# Reading a Nanobody Interface on a PilZ Domain

## The starting complex

The target is a PilZ domain-containing protein from an unclassified Janthinobacterium; many PilZ domains bind the bacterial signal cyclic di-GMP. The binder is a nanobody of 124 residues, and both chains are numbered sequentially.

Target sequence: MQSQFYCTSIQDYGNQRLAIVRGAVSAGAVFPGMTLCMGLGDQVDVTFPISAVLDAGELLLDCDDQEGVDMLLAFAVAHEYLAIQA

Starting nanobody sequence: QVQLVESGGGLVQTGDSLRLSCAASGRTFSTYSMGWFRQAPGKERELVAAISKRGGIKYYADFAKGRFTISRDNAKNMLYLRMSSLKPEDTAVYYCAAASRFLRLKNPGDVDYWGQGTQVTVSS

A model of the two together, with the target as the first chain:
């Protein structure tokens, strides 16, 4: 069972680790501890852990460090459906 | 300087599981993103899975998805690859790799440190 999130924007949280993914759950349910799948070009999915689901339905991602945040911002495209896995 | 030593390879049958281990020596293991590569005879070395410095960000090649799990234990300076549902096509030498940045693991030429490899052979 796979959840899906429609992403409208992504924001660097500003602490060299976290990012906020704004949008809405479009299928299934989303809980902390699940992972957001992100493509790195061709056929490769990279997964980012969700550390919290915020009150407005935004996702708080633990991106490890600034490199992880920068990867998310570089490859994530607003107005896309993103897969979320357990 | 980092030294990487793989273990856990061997001869197994189709459908078996194996866990590969990579022991790293050095005080800076947690400052490297890590990956497992494999190389079958006559083929180029290919990325199997990668894991970020704190273990949150992961990548799996298509052939590994659903069957292999990468993990790390920074307190023990260990990298792991749990392989299940093994197939003859998984037969290869498996290498531990360390890179200062996660995305460098996409290209073998950008890897900073390699292990010597451990042979995995899967019989039909």
């Amino acid at each position: 069972m796979q959840s899906q999130f429609y992403c409208t924007s992504i924001q660097d949280y500003g602490n060299q680790r976290l990012a906020i993914v704004r949008g809405a759950v479009s299928a299934g349910a989303v809980f902390p501890g699940m992972t957001l799948c992100m493509g790195l070009g061709d056929q490769v999915d990279v997964t980012f852990p969700i550390s919290a689901v915020l009150d407005a339905g935004e996702l708080l991602l633990d991106c490890d460090d600034q490199e992880g945040v920068d990867m998310l911002l570089a490859f994530a495209v607003a107005h896309e459906y993103l897969a979320i896995q357990a | 300087q980092v030294q990487l030593v793989e273990s856990g390879g061997g001869l197994v049958q189709t459908g078996d599981s194996l866990r590969l281990s990579c022991a790293a020596s050095g005080r800076t293991f947690s400052t490297y993103s890590m990956g497992w590569f494999r190389q079958a005879p006559g083929k180029e070395r290919e990325l199997v899975a990668a894991i970020s410095k704190r273990g949150g960000i992961k990548y799996y090649a298509d052939f590994a998805k659903g069957r292999f799990t990468i993990s790390r234990d920074n307190a023990k300076n260990m990298l792991y690859l749990r392989m299940s549902s093994l197939k003859p096509e998984d037969t290869a030498v498996y290498y531990c790799a360390a890179a200062s940045r996660f995305l460098r693991l996409k290209n073998p030429g950008d890897v900073d440190y390699w292990g010597q490899g451990t042979q995995v052979t899967v019989s039909s």

Every structure here is computed, and every verdict on binding is inferred from such structures; nothing has been measured.

The starting nanobody leans on the target mostly through CDR2, with CDR3 beside it. Its Ser52, Lys53 and Arg54 meet target Asp64, and Arg54 also lies near target Arg17, a like charge. Ile57 sits on target Phe48, Cys63 and Met71, while the backbone of Lys58 pairs with target Thr47. Tyr59 rests on target Val44, and Lys65 forms a salt bridge with target Asp45. From CDR3, Arg101 lies against target Glu67, Phe102 covers target Val46 and Met71, and Leu103 reaches target Met71 and Phe75.

Each mutant below is compared with the baseline, meaning the best design so far. A mutant predicted to do better becomes the new baseline; otherwise its substitutions are dropped.

## CDR2 along the strand and acidic loop

The first mutant carries p.Gly56Thr, p.Ile57Val and p.Lys58Leu. In the baseline, Gly56 only grazes target Thr47, Pro49 and Asp64, Ile57 covers Phe48, Cys63, Asp64 and Met71, and Lys58 pairs with Thr47 through its backbone. What is the likely consequence for target engagement?

Probably stronger engagement, so all three are carried forward. Thr56 now packs against target Pro49 and Asp62 and hydrogen-bonds to Asp64 through both backbone and side chain. Val57 keeps Phe48 and Cys63, and Leu58 keeps the strand pairing. Threonine's small polar side chain plausibly helps beside an aspartate, but the three effects are not separated.

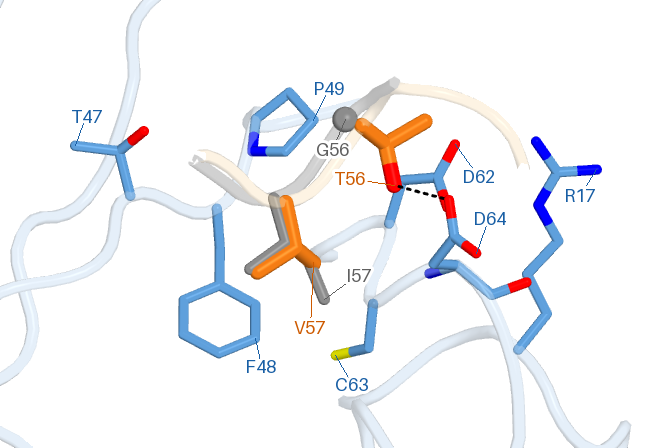
Close-up of p.Ile57Val and p.Gly56Thr, old side chains gray and new ones orange, with target residues including Phe48, Pro49, Asp62 and Asp64 in blue. Each close-up shows one of several predicted models, with close polar atoms joined by dashes; only those that persist from model to model count as bonds in the text.

Next come p.Lys53Arg, p.Leu58Phe and p.Arg101His. Lys53 makes a backbone hydrogen bond to target Asp64 and a salt bridge with Asp65; Leu58 pairs with Thr47; Arg101 packs on Glu67. Is this mutant better, worse or a tie?

Worse, and by a wide margin in the prediction. Yet Arg53 keeps its contacts and adds a salt bridge with target Glu67, His101 gains a hydrogen bond to Glu67, and Phe58 keeps its pairing. The contacts do not explain the loss.

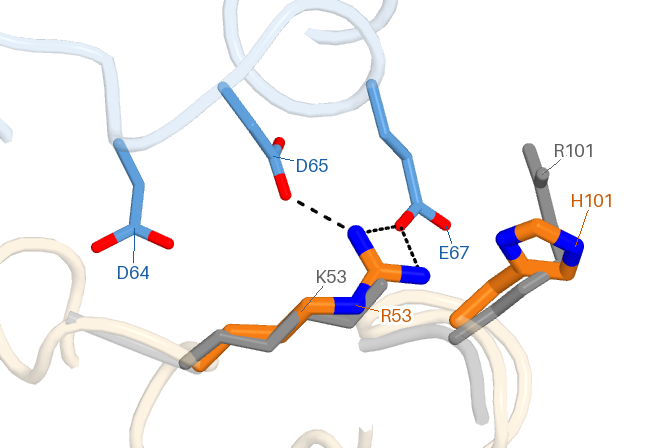
Close-up of p.Lys53Arg and p.Arg101His with target Asp64, Asp65 and Glu67.

Now a single substitution, p.Gly55Asn. Gly55 sits in the CDR2 turn, where its backbone hydrogen-bonds to target Asp64. Is the mutant a worse binder than the baseline?

Yes, it is predicted to bind far worse. Asn55 loses that hydrogen bond and merely grazes Asp64. A likely reason is that glycine, having no side chain, fits a tight turn that asparagine disturbs.

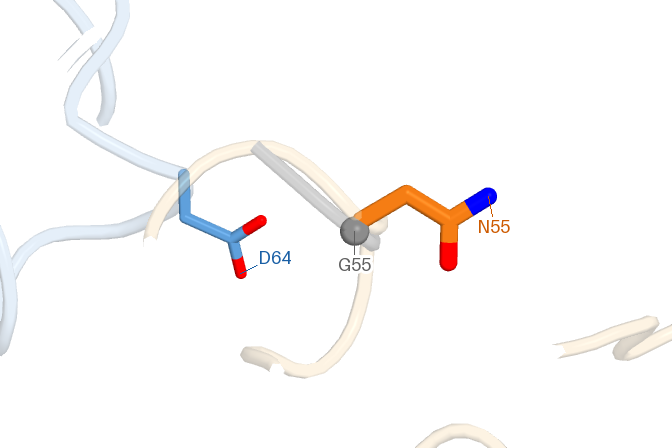
Close-up of p.Gly55Asn with target Asp64.

Consider p.Leu58His with p.Leu103Asn. Leu58 pairs with target Thr47 through its backbone; Leu103, in CDR3, packs on Met71 and makes a backbone hydrogen bond to Glu67. Improvement or regression?

A regression, and a large one by prediction. Both backbone contacts survive, but Asn103 no longer packs on target Met71. Replacing a greasy side chain with a polar one there may be costly, though His58 could share the blame.

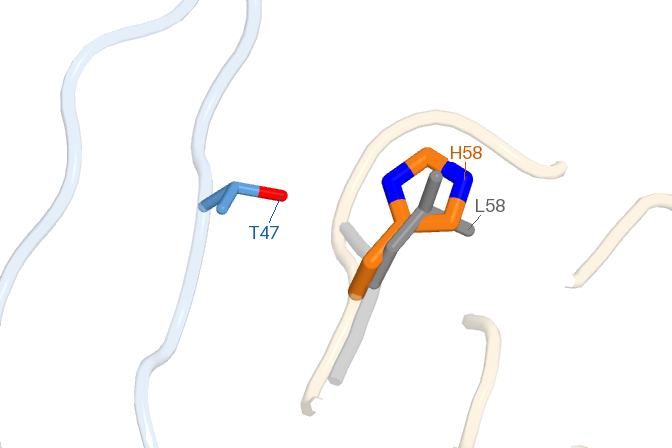
Close-up of p.Leu58His with target Thr47.

## Arg101 and the two ends of CDR2

In p.Arg101Asn, the residue being replaced is a CDR3 arginine that packs on target Glu67. Predict the consequence for engagement.

Probably weaker engagement. Asn101 still packs on target Glu67, so the contact list barely changes. What disappears is a positive charge beside an acidic residue, which may account for the drop.

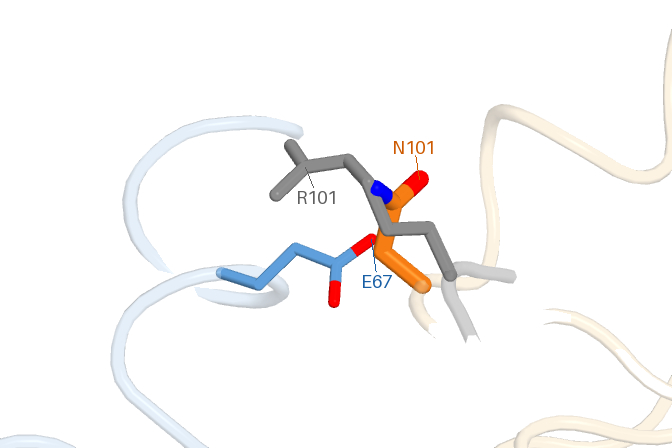
Close-up of p.Arg101Asn with target Glu67.

Another mutant pairs p.Ser52Asp with p.Tyr59His. Ser52 packs on target Asp64 and hydrogen-bonds to it; Tyr59 packs on Val44. Better, worse or a tie?

Worse, by a large predicted margin, and the model no longer places the nanobody with confidence, so there are no new contacts to read. Asp52 would set one negative charge against another at target Asp64, a plausible cause, but His59 changes at the same time.

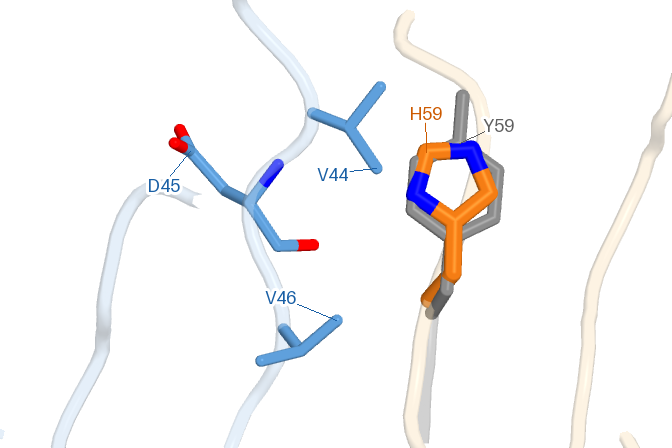
Close-up of p.Tyr59His, laid onto the earlier design's pose, with target Val44, Asp45 and Val46.

Position 52 changes again in p.Ser52Thr, alongside p.Lys106Gln. Ser52 has the same two contacts with target Asp64, while Lys106, in CDR3, only grazes Leu40 and Asp42. Does this mutant bind worse than the baseline?

Yes, far worse by prediction, again without a trustworthy placement. Threonine keeps serine's hydroxyl but is bulkier, so space may be short at position 52. The loss of the lysine's charge cannot be ruled out as a contributor.

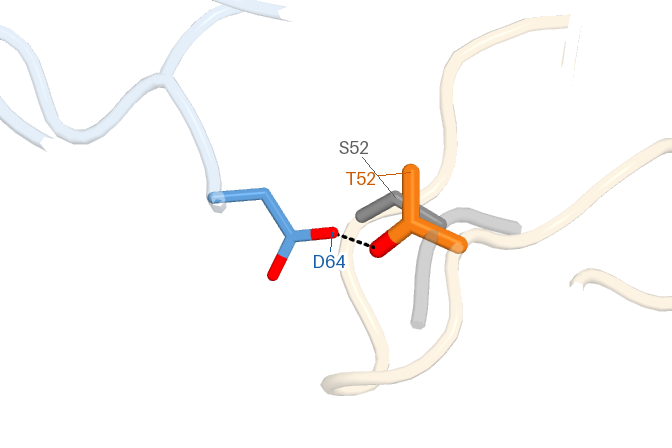
Close-up of p.Ser52Thr with target Asp64.

Take p.Thr56Gly with p.Val57Pro. Thr56 packs on target Pro49 and Asp62 and hydrogen-bonds to Asp64; Val57 packs on Phe48 and Cys63. Is this an improvement or a regression?

A regression, again predicted to be large. Gly56 retains only its backbone hydrogen bond to target Asp64, whereas Pro57 holds Phe48 and Cys63 and adds Asp64. The missing threonine side chain probably matters, although proline's rigidity may too.

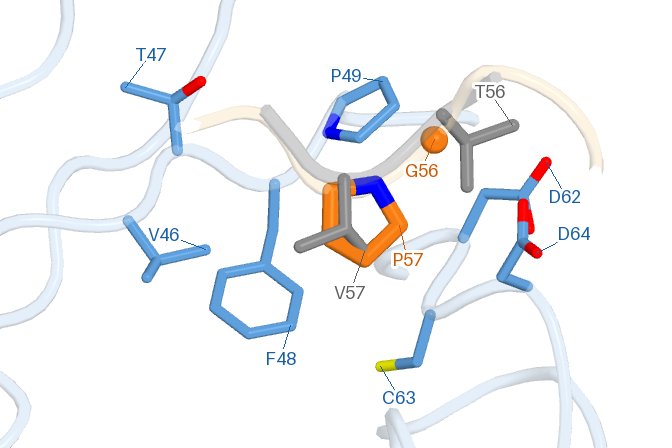
Close-up of p.Val57Pro and p.Thr56Gly with target residues including Phe48, Pro49, Cys63 and Asp64.

## CDR3 and the hydrophobic strand

In p.Leu103Trp, the old leucine packs on target Met71 and makes a backbone hydrogen bond to Glu67. What follows for engagement?

Probably weaker engagement. Trp103 packs on target Leu40 and Met71 but loses the backbone hydrogen bond to Glu67. Its bulk may push the loop out of place.

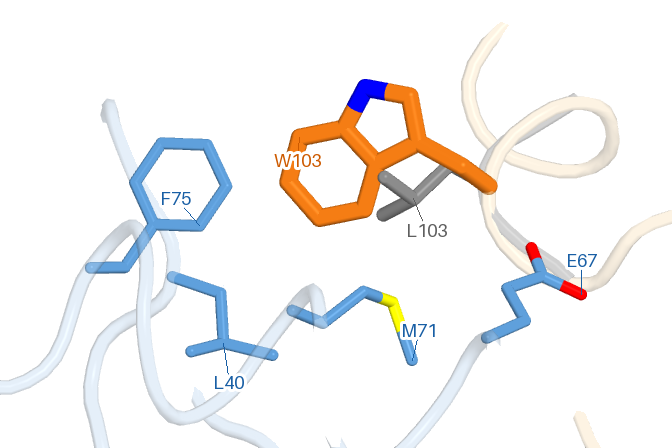
Close-up of p.Leu103Trp with target Leu40, Glu67, Met71 and Phe75.

Two aromatic residues change in p.Tyr59Phe with p.Phe102Tyr. Tyr59 packs on target Val44; Phe102 packs on Val46 and Met71, with a backbone hydrogen bond to Glu67. Better, worse or a tie?

Better, according to the prediction, and both substitutions join the baseline. Phe59 now covers target Leu40, Val44, Val46 and Met71. Tyr102 keeps its backbone bond, and its side chain hydrogen-bonds to the backbone of Glu67 and Gly68. Nearby, the binder's Tyr60 and Asp62 gain backbone pairing with target Asp45 and Gln43, and its Lys65 packs on Asp45. A greasier residue on a greasy patch is a sensible partial reason, but the pair is not separated.

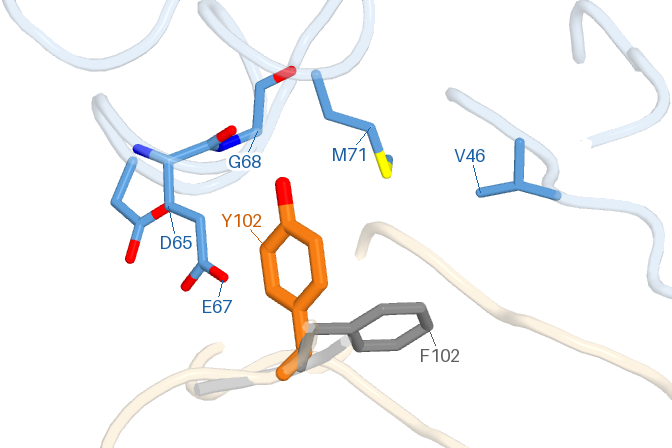
Close-up of p.Phe102Tyr with target Val46, Asp65, Glu67, Gly68 and Met71.

## CDR2 against Arg17 and the acidic loop

The next mutant combines p.Ser52Asn, p.Arg54Trp and p.Val57Ile. Ser52 bonds to target Asp64. Arg54 packs on Arg17 and Asp64 and hydrogen-bonds to Asp64 through backbone and side chain. Val57 covers Phe48 and Cys63. Is it a worse binder than the baseline?

Yes, far worse in the prediction, with no reliable placement to inspect. Tryptophan cannot replace arginine's charge near target Asp64, which may contribute, but three changes arrive together.

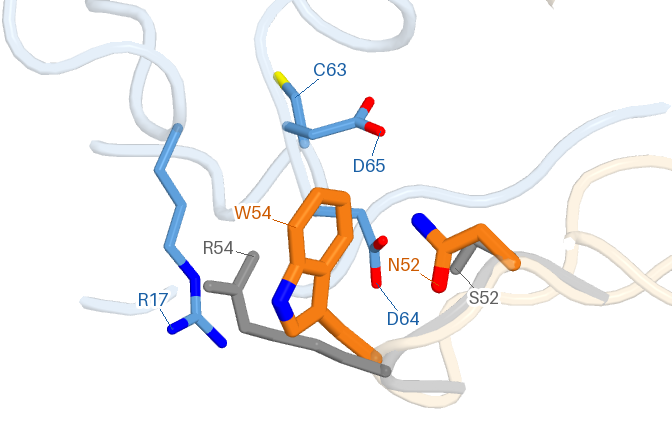
Close-up of p.Arg54Trp and p.Ser52Asn, laid onto the earlier design's pose, with target Arg17, Cys63, Asp64 and Asp65.

Now p.Thr56Gly returns with p.Arg101Gly. Thr56 packs on target Pro49 and Asp62 and bonds to Asp64; Arg101 packs on Glu67. Improvement or regression?

A regression, and a large one as modelled. Gly56 and Gly101 make only fleeting contact with the target. Glycine offers no side chain to hold either site, so both losses may count.

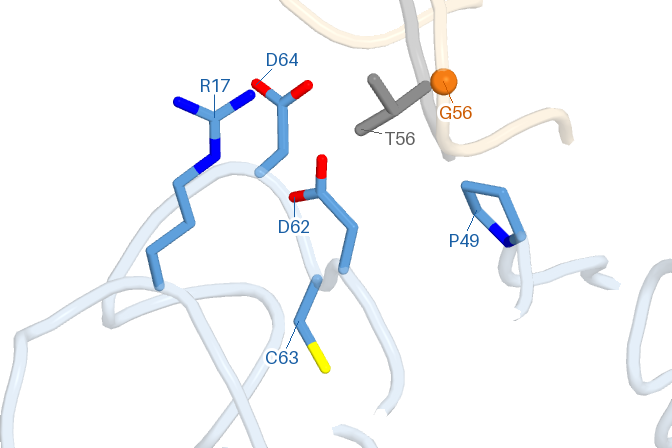
Close-up of p.Thr56Gly with target residues including Pro49, Asp62 and Asp64.

Consider p.Val57Leu with p.Tyr102Arg. Val57 packs on target Phe48 and Cys63; Tyr102 packs on Glu67, Gly68 and Met71 and hydrogen-bonds to the backbone of the first two. What is the likely consequence?

Probably much weaker engagement. Leu57 adds contact with target Asp64, and the binder's Arg104 gains a salt bridge with Asp42. However, Arg102 hardly meets Glu67, and Lys53 loses its hydrogen bond to Asp64. Either substitution could be responsible; this mutant alone cannot say.

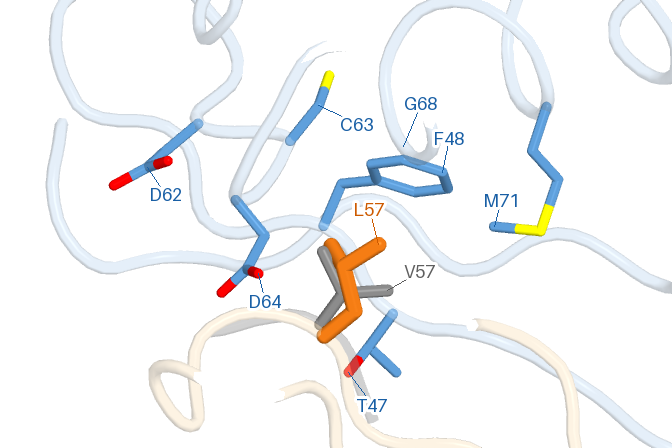
Close-up of p.Val57Leu with target residues including Phe48, Cys63, Asp64 and Met71.

Three positions change in p.Arg54Asp, p.Leu58Ile and p.Leu103Ser. Arg54 contacts target Arg17 and Asp64, Leu58 pairs with Thr47, and Leu103 makes a backbone hydrogen bond to Glu67. Better, worse or a tie?

Worse, by a large predicted margin, and the placement is again unreliable. Asp54 would put a negative charge near target Asp64, a likely problem, though the other two changes remain possible causes.

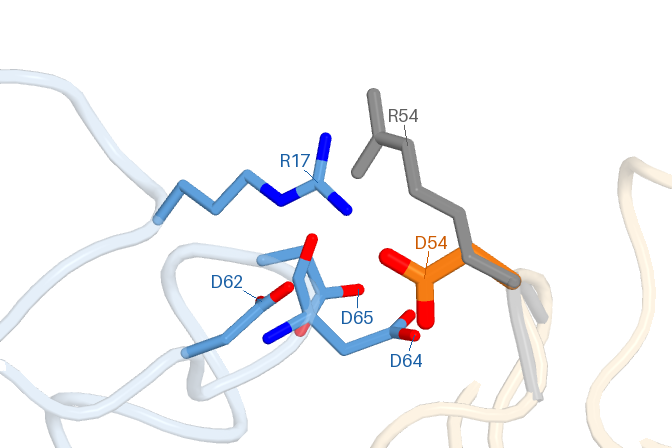
Close-up of p.Arg54Asp, laid onto the earlier design's pose, with target Arg17, Asp62, Asp64 and Asp65.

Next is p.Ser52Thr with p.Thr56Arg. Ser52 packs on and bonds to target Asp64; Thr56 touches Pro49 and Asp62 and also bonds to Asp64. Does the mutant bind worse than the baseline?

Yes, far worse by prediction, and the model settles on no dependable contacts. Both replacements are larger than the originals, so crowding is a reasonable suspicion, without showing which one matters more.

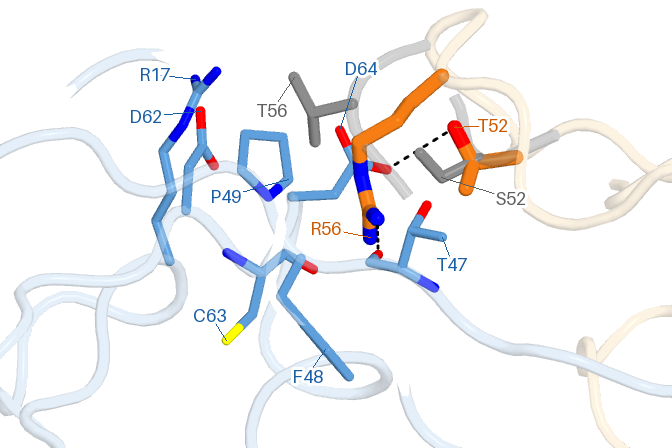
Close-up of p.Thr56Arg and p.Ser52Thr with target residues including Arg17, Pro49, Asp62 and Asp64.

## CDR3 and CDR1 near the helix

Here p.Tyr102Arg stands alone. Tyr102 packs on target Glu67, Gly68 and Met71 and hydrogen-bonds to the backbone of Glu67 and Gly68. Improvement or regression?

Neither; it is predicted to perform on par, and the baseline stays. Arg102 barely meets target Glu67, and Arg101 loses its packing there. In exchange, the binder's Leu47, Arg104 and Lys106 pack on Val44, Leu40 and Asp42, which may offset the loss. The result also shifts suspicion for the earlier p.Val57Leu pair toward leucine 57.

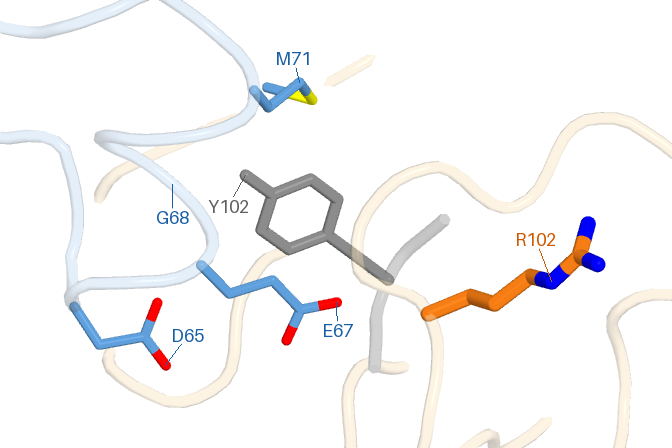
Close-up of p.Tyr102Arg with target Asp65, Glu67, Gly68 and Met71.

In CDR1, p.Ser33Tyr replaces a serine that has no steady contact with the target. Predict the consequence.

Probably stronger engagement, so Tyr33 enters the baseline. It packs on target Asp65 and hydrogen-bonds to it, while Tyr102 gains Leu40; Arg101 and Tyr102 give up packing on Glu67. Tyrosine supplies both surface and a hydroxyl where serine reaches nothing, a plausible source of the gain.

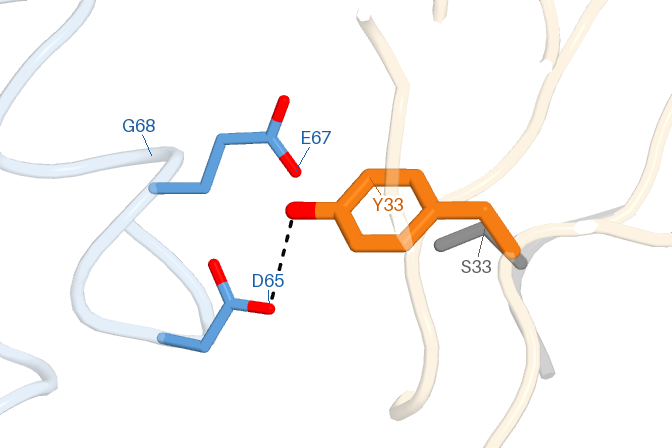
Close-up of p.Ser33Tyr with target Asp65, Glu67 and Gly68.

Then p.Leu103Phe: Leu103 now meets the target through a backbone hydrogen bond to Glu67. Better, worse or a tie?

A tie, by prediction, and leucine stays in the baseline. Phe103 keeps the same backbone hydrogen bond, and with both side chains hydrophobic, the similar result is unsurprising.

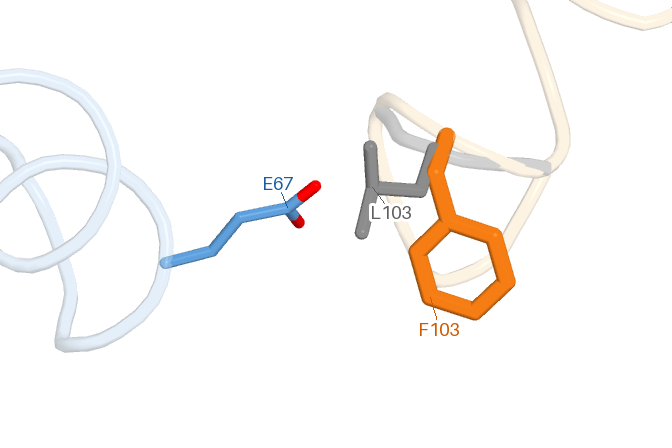
Close-up of p.Leu103Phe with target Glu67.

Consider p.Leu58Arg, p.Phe59Tyr and p.Tyr102Gly. Leu58 pairs with target Thr47, Phe59 covers Leu40, Val46 and Met71, and Tyr102 packs on Leu40 and Met71 with a backbone bond to Glu67. Is this a worse binder than the baseline?

Yes, it is predicted to bind worse. Arg58 and Tyr59 keep their contacts, and Arg101 gains a salt bridge with target Glu67. But Gly102 keeps only its backbone bond, and Lys53 loses its salt bridge with Asp65. The lost aromatic surface at 102 may matter, though the trio is not separated.

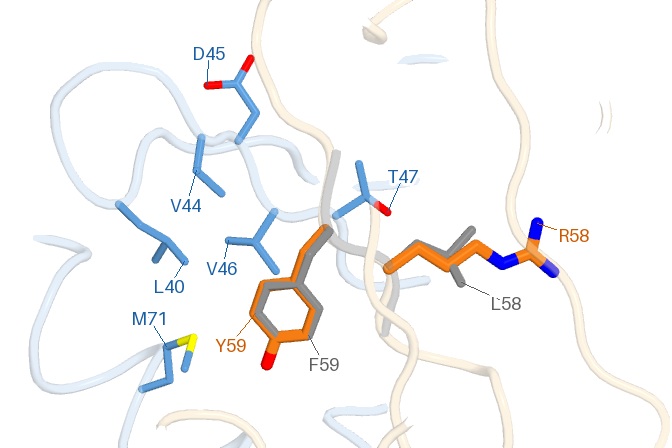
Close-up of p.Phe59Tyr and p.Leu58Arg with target residues including Leu40, Thr47, Val46 and Met71.

## The final design

The best design overall is the baseline that gained Tyr33. It carries p.Ser33Tyr, p.Gly56Thr, p.Ile57Val, p.Lys58Leu, p.Tyr59Phe and p.Phe102Tyr, and is predicted to bind far better than the start.

Final nanobody sequence: QVQLVESGGGLVQTGDSLRLSCAASGRTFSTYYMGWFRQAPGKERELVAAISKRGTVLFYADFAKGRFTISRDNAKNMLYLRMSSLKPEDTAVYYCAAASRYLRLKNPGDVDYWGQGTQVTVSS

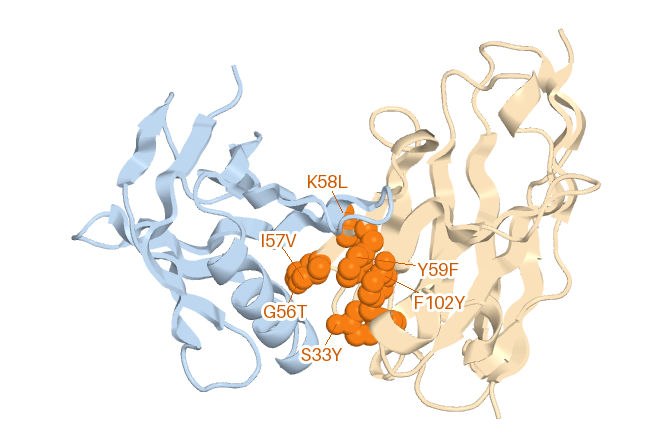
The whole final complex, target pale blue and binder pale orange, with side chains that differ from the start as orange spheres.

## What this target wants from a binder

The predictions favor a CDR2 that follows the target's strand and acidic loop closely. The clearest single lesson there is glycine at 55. Serine at 52 also looks worth keeping: aspartate, threonine and asparagine all appear in failing mutants, though never alone. Arginine at 54 and threonine at 56 have similar, equally entangled support. Small, branched valine suits 57, with leucine a suspect replacement. Position 58 pairs through its backbone, so its best side chain remains unsettled.

Over the hydrophobic patch of Leu40, Val46 and Met71, phenylalanine at 59 is favored, with tyrosine not cleanly tested against it. Around Asp65 and Glu67, the predictions favor tyrosine at 33 and arginine at 101, where asparagine alone does worse. Position 102 is more forgiving, since tyrosine and arginine come out level. At 103, leucine and phenylalanine are equivalent, tryptophan is worse, and polar residues occur only in failing combinations.

What to avoid, then, is a side chain in the turn at 55, added negative charge facing Asp64, and extra bulk in the tightly fitted parts of CDR2.